Biochemist: What is the target, and where does the binder sit?

Structural biologist: It is a bacterial polyketide cyclase. The site combines proline-bearing loops, exposed aromatic rings and a helix with two glycines, with several aspartates among them. Every structure and outcome here is computed rather than measured, each effect reflecting how a predicted interface is rated.

Biochemist: The target sequence is: MPDLTITRVFDAPRELVFAAWIDPDQLASWLGPHGYTGSAVTLATRPGGAWRACIRSPDGDEHWMHGVYREITAPARLVFTFVWDTEGDLRTETLVTIDFADFDGKTEMTFVQTGFPTPADRDGHHDGWTSSFADLTGFIHHRREEDR

The starting minibinder, 67 residues long, is: GLSEEEMEARAREFFEVLAARYKQRVEEDGLPRDPDAAVDQILFGFFPNPSEADKALLRELVRRALR

What does Met7Arg/Val17Glu do?

Structural biologist: In the binder's first helix, Met7 rests on target Gly35 and Pro58, and Val17 on target Asp127. The pair is predicted to be harmless but brings no gain, so the start stays. Arg7 keeps only the Gly35 contact, while Glu17 grazes target His34.

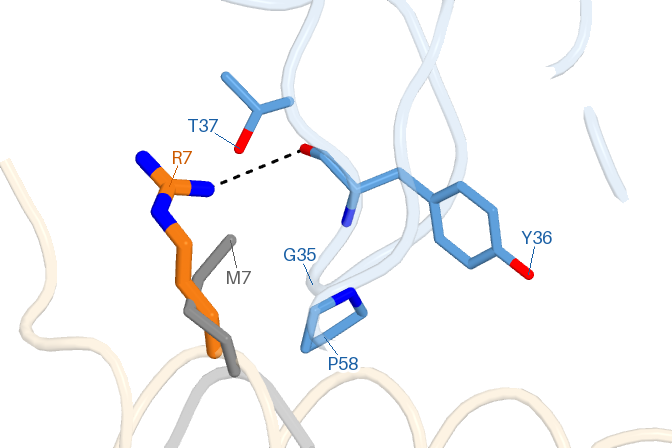
Met7Arg beside target Gly35 and Pro58, with the old side chain gray, the new one orange and target residues blue. Here and below, any dashes link polar atoms that lie close in one sampled model; a bond that most other predictions lack is treated as absent in the text.

Biochemist: And Glu8Arg/Phe44Gln?

Structural biologist: Glu8 lies on target Pro58, near the similarly charged Asp59; Phe44, in the second helix, makes a backbone hydrogen bond to target Arg91. This mutant ranks better and becomes the best design so far. Arg8 forms a salt bridge with Asp59, and Gln44 retains the backbone bond. Turning repulsion into attraction probably helps, though neither substitution is tested alone.

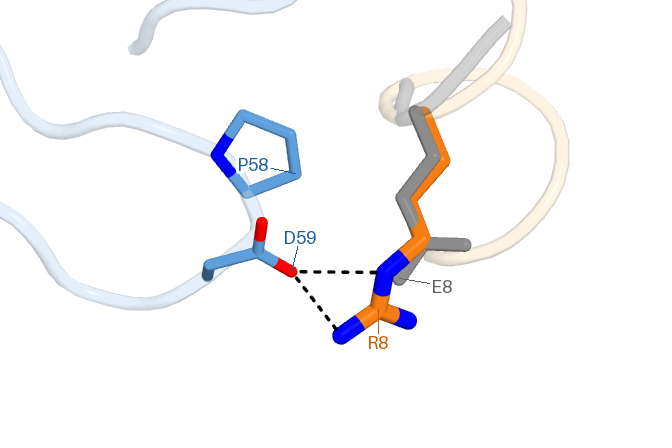
Glu8Arg beside target Pro58 and Asp59.

Biochemist: From there, what about Arg8Val/Arg10Lys?

Structural biologist: Arg8 holds that bridge, while Arg10 hydrogen-bonds to target His34 and pairs with target Asp135. Computed binding goes down sharply, and the binder has no reliable placement. Valine cannot form a salt bridge, and lysine may not reproduce arginine's hydrogen bonds.

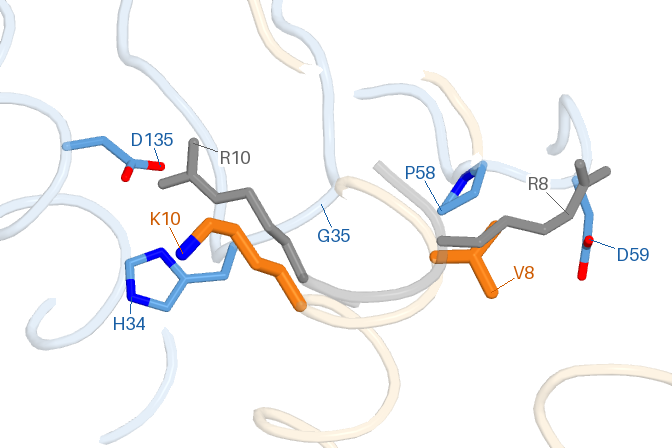
Arg8Val/Arg10Lys near target His34, Asp59 and Asp135.

Biochemist: How does Glu4Arg/Phe46Leu fare?

Structural biologist: Glu4 brushes target Pro58. Phe46, in the second helix, contacts target Trp84, Gly124, His125 and Gly128, with backbone bonds to Trp84 and Arg91. The calculation strongly favors this mutant, and both substitutions carry forward. Arg4 remains peripheral, Leu46 rests only on Gly124, and binder Met7 regains a contact with Pro58. Leucine may fit the target helix more comfortably, or arginine may suit the acidic surroundings; the contacts alone don't explain the gain.

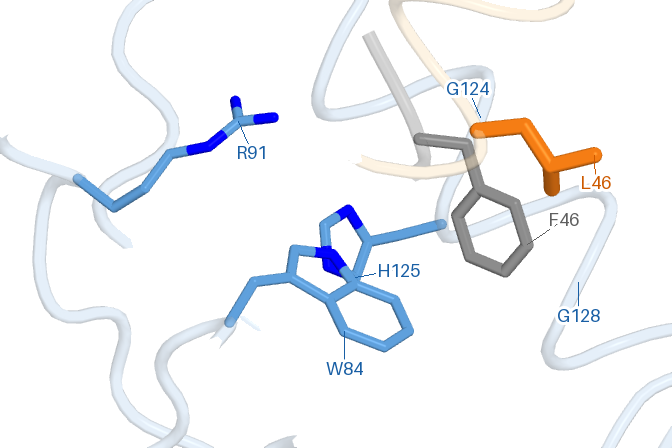
Phe46Leu among target Trp84, Gly124, His125 and Gly128.

Biochemist: What about Met7Arg/Ala11Gln/Pro50Arg/Asp54Thr?

Structural biologist: Met7 and Ala11 share target Pro58, loop residue Pro50 has no steady partner, and third-helix Asp54 sits near target Asp61. Computed binding is essentially unchanged, so nothing is kept. Gln11 and Thr54 hydrogen-bond to target Tyr36 and Asp61 respectively, but Arg50 approaches the target's positive Arg91. Gains and costs may cancel.

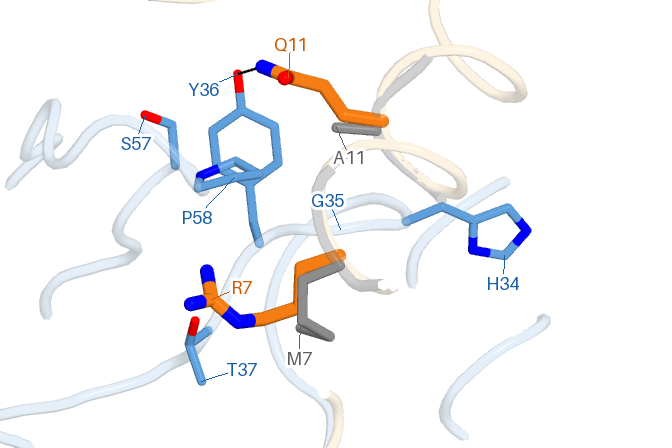
Met7Arg/Ala11Gln near target Gly35, Tyr36 and Pro58.

Biochemist: And Glu13Gln/Arg21Glu?

Structural biologist: Along the first helix, Glu13 skims target His34 and Arg21 forms a salt bridge with target Asp127. The mutant ranks far worse. Gln13 still skims His34, but Glu21 puts a negative charge beside Asp127, making the charge reversal the likelier cause.

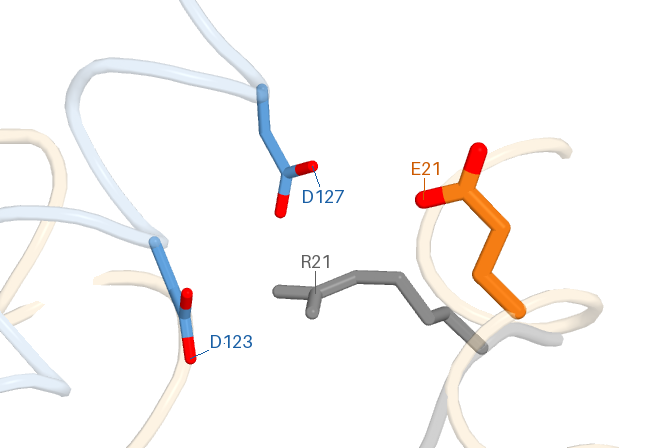
Arg21Glu beside target Asp123 and Asp127.

Biochemist: What happens with Ala11Met/Leu18Tyr?

Structural biologist: Ala11 touches target Pro58, and Leu18 target Asp127. The pair is predicted to be very harmful, although Met11 adds target Tyr36 and Tyr18 adds target Gly124. The contacts don't explain the loss; perhaps the extra bulk disturbs how the helix sits.

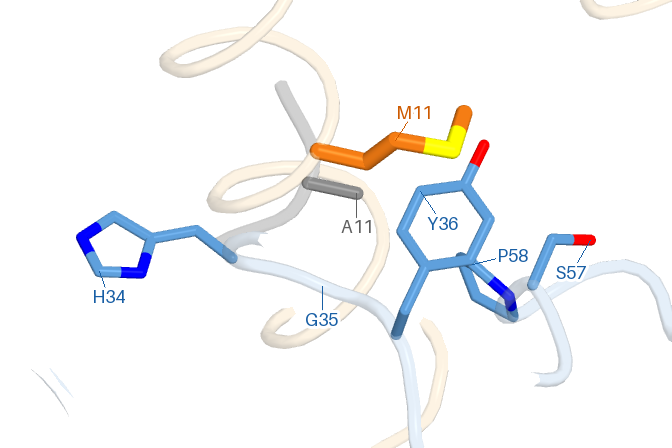
Ala11Met near target Tyr36 and Pro58.

Biochemist: How about Arg8Asp/Ala11Trp/Phe14Trp/Phe47Gln?

Structural biologist: Arg8 and Ala11 meet the target's Pro58 loop. Phe14 lies across target Pro33, Asp127 and Ser131, and loop residue Phe47 nestles among target Tyr36, His63 and Trp84. The calculation strongly disfavors this mutant and finds no dependable arrangement. Repulsion from target Asp59, crowding by the tryptophans and lost aromatic packing could all contribute.

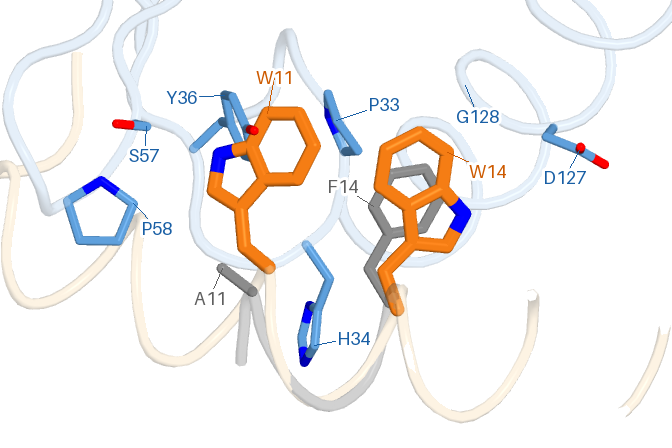
Ala11Trp/Phe14Trp overlaid on the earlier pose, near target Pro33, Pro58 and Asp127.

Biochemist: And Arg4Lys/Leu46His?

Structural biologist: Arg4 hardly reaches target Pro58, while Leu46 covers target Gly124. Computed binding goes down steeply, leaving the placement uncertain. Lysine preserves the charge, so suspicion falls on histidine, whose polar ring may suit the bare glycine surface poorly.

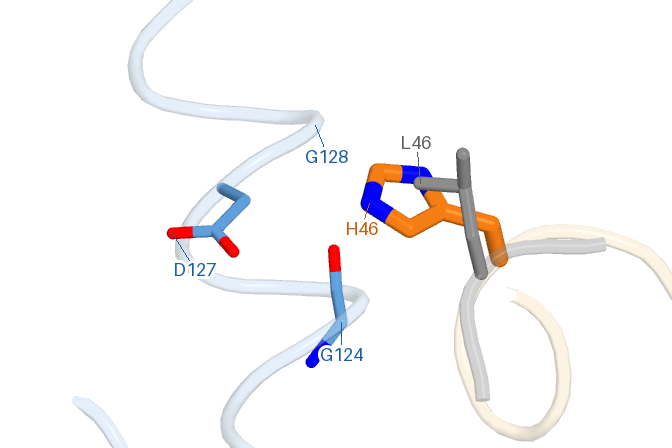
Leu46His beside target Gly124, Asp127 and Gly128.

Biochemist: What does Phe15Arg/Leu46Ile do?

Structural biologist: Phe15 lightly touches target Tyr36, and Leu46 sits on target Gly124. This ranks much worse, with no trustworthy complex. Arginine may disrupt the binder's own packing, and isoleucine, branched close to the backbone, may fit differently from leucine.

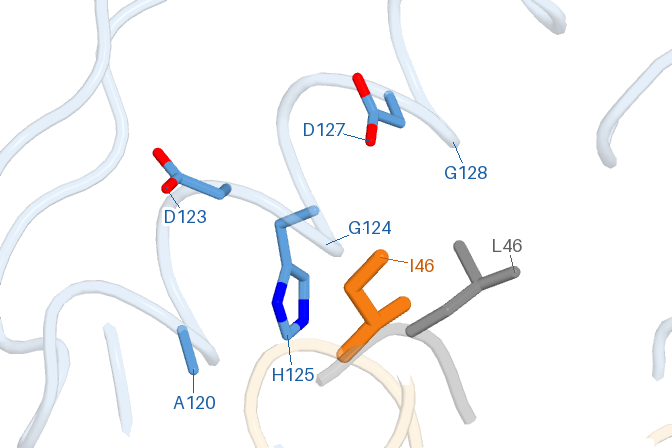
Leu46Ile overlaid on the earlier pose, near target Gly124 and Gly128.

Biochemist: What about Arg4Glu/Met7Arg/Glu13Ala/Asp54Thr?

Structural biologist: Arg4 and Glu13 are peripheral, Met7 covers target Gly35 and Pro58, and Asp54 neighbors target Asp61. The set is predicted to be harmless, without improvement, and is not kept. Arg7 preserves the packing and Thr54 hydrogen-bonds to Asp61, while binder Phe47 trades target Trp84 for Pro33. Tolerance of glutamate back at position 4 suggests that Leu46 drives the earlier large gain.

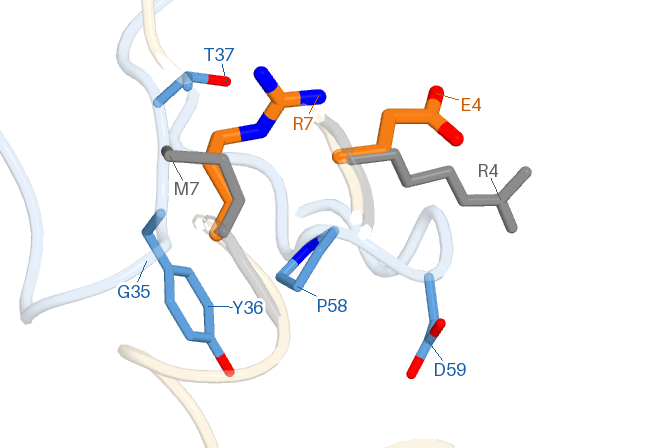
Arg4Glu/Met7Arg near target Gly35, Pro58 and Asp59.

Biochemist: And Arg21Gly/Phe47Glu?

Structural biologist: Arg21 pairs with target Asp127, and Phe47 occupies the target's aromatic patch. The mutant is heavily disfavored by the calculation, and its contacts cannot be assigned. It probably loses two anchors, since glycine cannot bridge and glutamate brings charge among the rings.

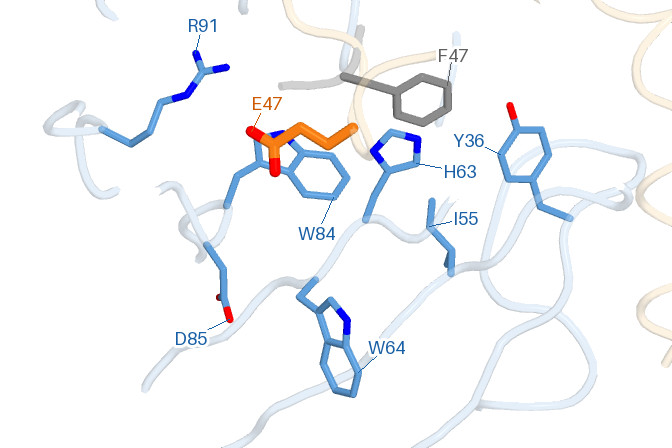
Phe47Glu overlaid on the earlier pose, among target Tyr36, His63 and Trp84.

Biochemist: How does Arg4Ala/Phe14Asn/Arg21Lys/Asn49Ser fare?

Structural biologist: Arg4 and Asn49 just brush target Pro58 and His63 respectively; Phe14 and Arg21 both engage target Asp127. Computed binding goes far down, with no settled orientation. Small, polar asparagine probably cannot replace the phenyl ring, and lysine may bridge less well.

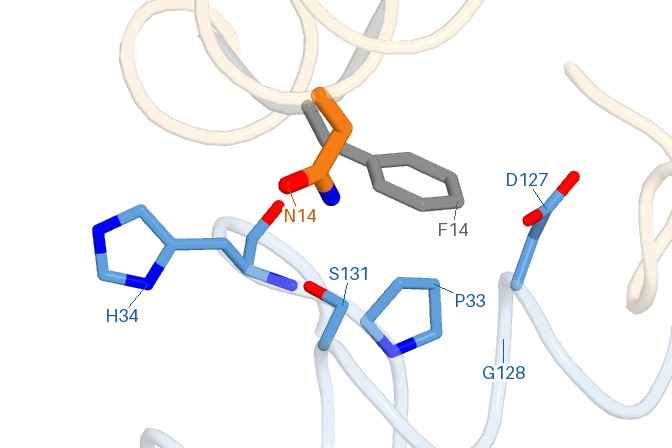
Phe14Asn overlaid on the earlier pose, near target Pro33, Asp127 and Ser131.

Biochemist: What happens with Arg8Gly/Phe47Trp?

Structural biologist: Arg8 bridges to target Asp59, and Phe47 contacts target Tyr36, His63 and Trp84. The pair ranks far worse. Trp47 adds target Pro33 and Ile55 and a hydrogen bond to His63. Gly8 loses the bridge, though binder Arg4 takes it up. Glycine may loosen the helix, or tryptophan may be too large despite its added contacts.

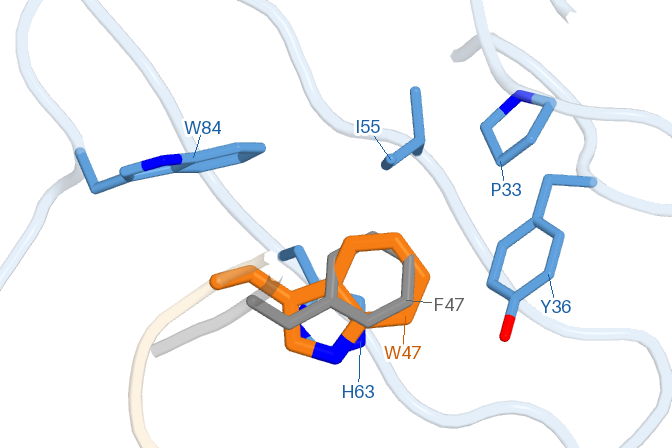
Phe47Trp among target Pro33, Tyr36, Ile55, His63 and Trp84.

Biochemist: And Met7Phe/Phe14Ile?

Structural biologist: Met7 lies on target Gly35 and Pro58, while Phe14 spans target Pro33, Asp127 and Ser131. This is predicted to be very harmful, and the docking becomes unreliable. Isoleucine may lack the ring's reach, although a rigid ring at position 7 could also interfere.

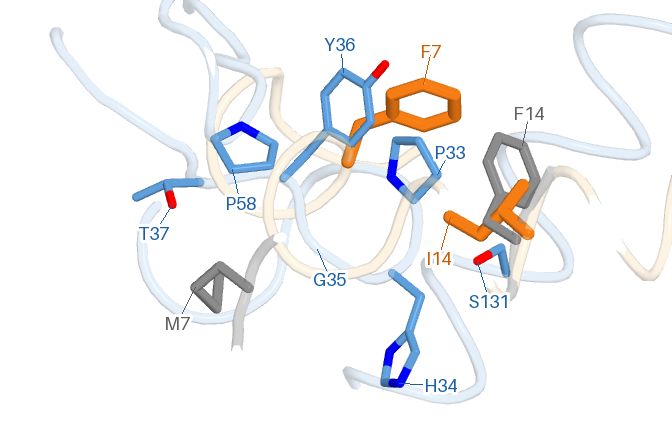
Met7Phe/Phe14Ile overlaid on the earlier pose, near target Pro33, Gly35 and Pro58.

Biochemist: What about Arg4Phe/Arg8Pro/Leu18Val/Leu46Val?

Structural biologist: Both arginines sit by target Pro58, Leu18 on target Asp127 and Leu46 on target Gly124. The calculation strongly disfavors the set and gives no clear placement. Proline probably distorts the first helix, and the shorter valines may miss their partners.

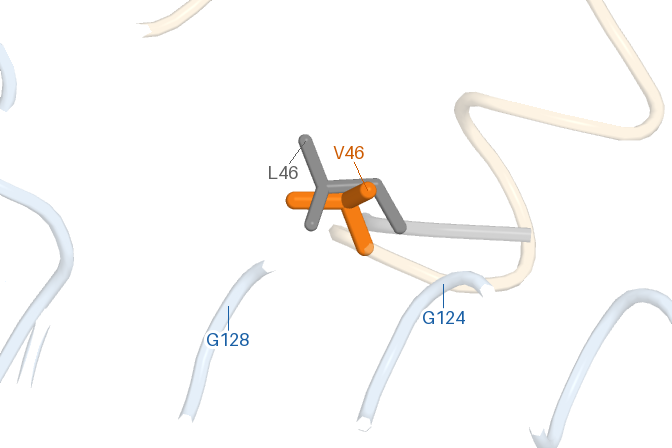
Leu46Val beside target Gly124 and Gly128.

Biochemist: How about Phe15Val/Pro48Phe?

Structural biologist: Phe15 grazes target Tyr36, and Pro48 leans on target Trp84 and Thr86. Computed binding goes down greatly, with the geometry unresolved. Proline may shape the binder loop that presents Phe47, while valine could leave a gap in the binder's packing.

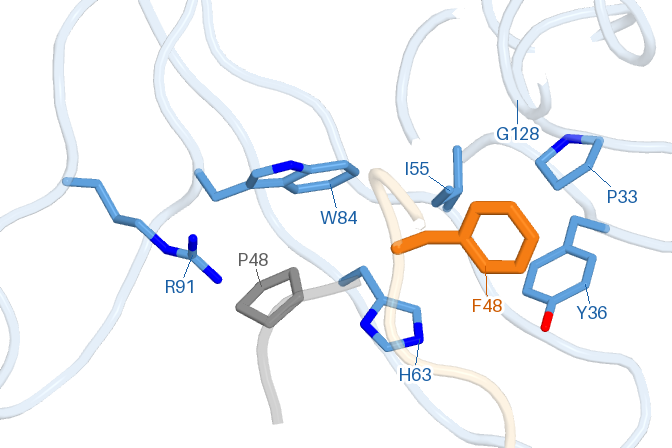
Pro48Phe overlaid on the earlier pose, near target His63 and Trp84.

Biochemist: And Phe14Val/Phe15Arg?

Structural biologist: Phe14 lies between target Pro33 and the target helix, with Phe15 at the edge of target Tyr36. The mutant ranks much worse and cannot be positioned reliably. Every mutant replacing either ring fares badly, suggesting that both matter, though neither is changed alone.

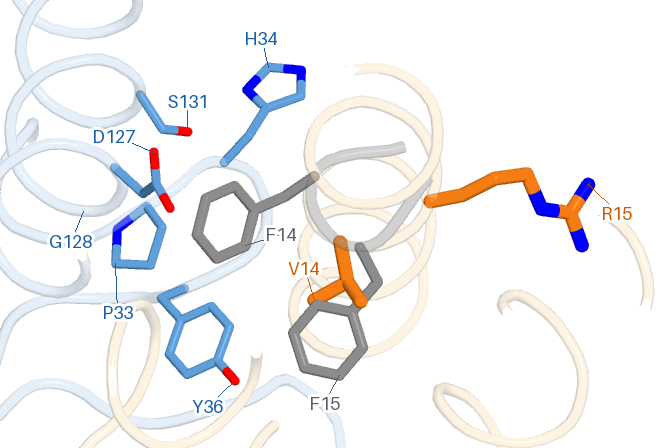
Phe14Val/Phe15Arg overlaid on the earlier pose, near target Pro33, Tyr36 and Asp127.

Biochemist: What does Met7Ile/Arg10Met/Glu13Ser/Asp54Glu do?

Structural biologist: Met7 touches target Gly35 and Pro58, Arg10 and, faintly, Glu13 touch target His34, and Asp54 lies near target Asp61. The combination is predicted to be helpful and is kept. Ile7 and Ser13 preserve the old contacts, and Met10 covers His34 and Gly35. Glu54 hydrogen-bonds to target Tyr36 and His63, though it remains near Asp61. Its longer reach may outweigh that repulsion, but the credit belongs to the set.

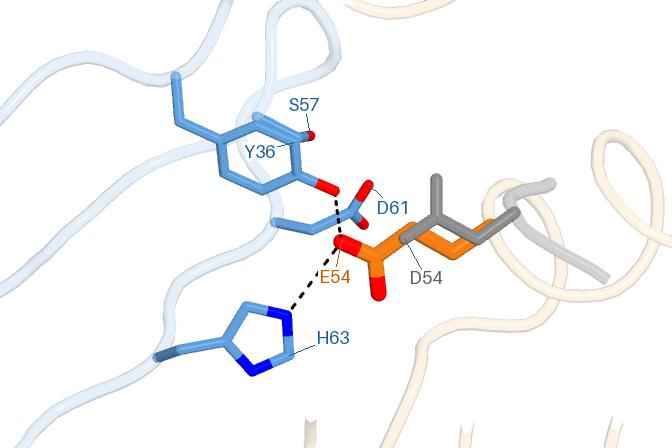
Asp54Glu near target Tyr36, Asp61 and His63.

Biochemist: Which design is best overall?

Structural biologist: That last mutant, which ranks far better than the start. It carries Glu4Arg/Met7Ile/Glu8Arg/Arg10Met/Glu13Ser/Phe44Gln/Phe46Leu/Asp54Glu, and its interface is predicted with confidence.

Its sequence is: GLSREEIRAMARSFFEVLAARYKQRVEEDGLPRDPDAAVDQILQGLFPNPSEAEKALLRELVRRALR

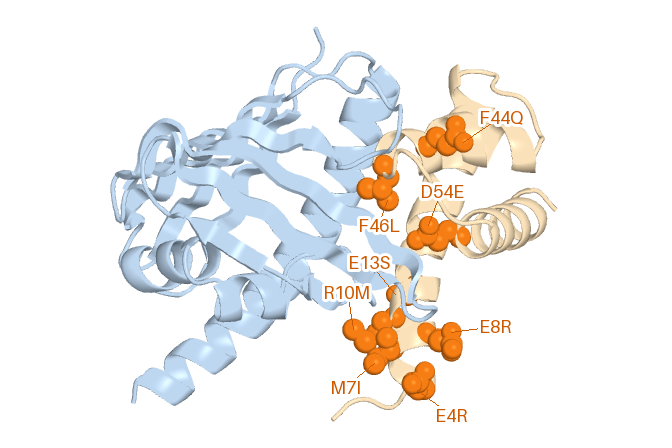
The final complex, with the target pale blue, the binder pale orange and side chains differing from the start as orange spheres.

Biochemist: So what does this target want from a binder?

Structural biologist: The predictions favor a hydrophobic center of well-matched shapes. Binder Phe14 lies against target Pro33, Asp127 and Ser131, Phe15 against target Tyr36, Leu18 against target Asp127, and Leu46 over target Gly124. In the binder's loop, Phe47 meets target Tyr36, Ile55, His63 and Trp84, with Pro48 on target Trp84 and Thr86.

Around that center, they favor arginines at binder positions 8 and 21, facing target Asp59 and Asp127. The best design also keeps a small Ala11, places nonpolar Ile7 and Met10 over target Gly35, and uses Glu54 to reach target Tyr36 and His63. Binder positions 4, 7 and 13 accept varied side chains.

The predictions disfavor mutants with acids at binder positions 8 or 21, glycine or proline in the first helix, replacements for Phe14, Phe15, Leu18, Phe47 or Pro48, or histidine, isoleucine or valine at 46. Because the substitutions come in groups, these preferences are inferences. Extra bulk deserves caution too, since a mutant can gain contacts and still rank far worse.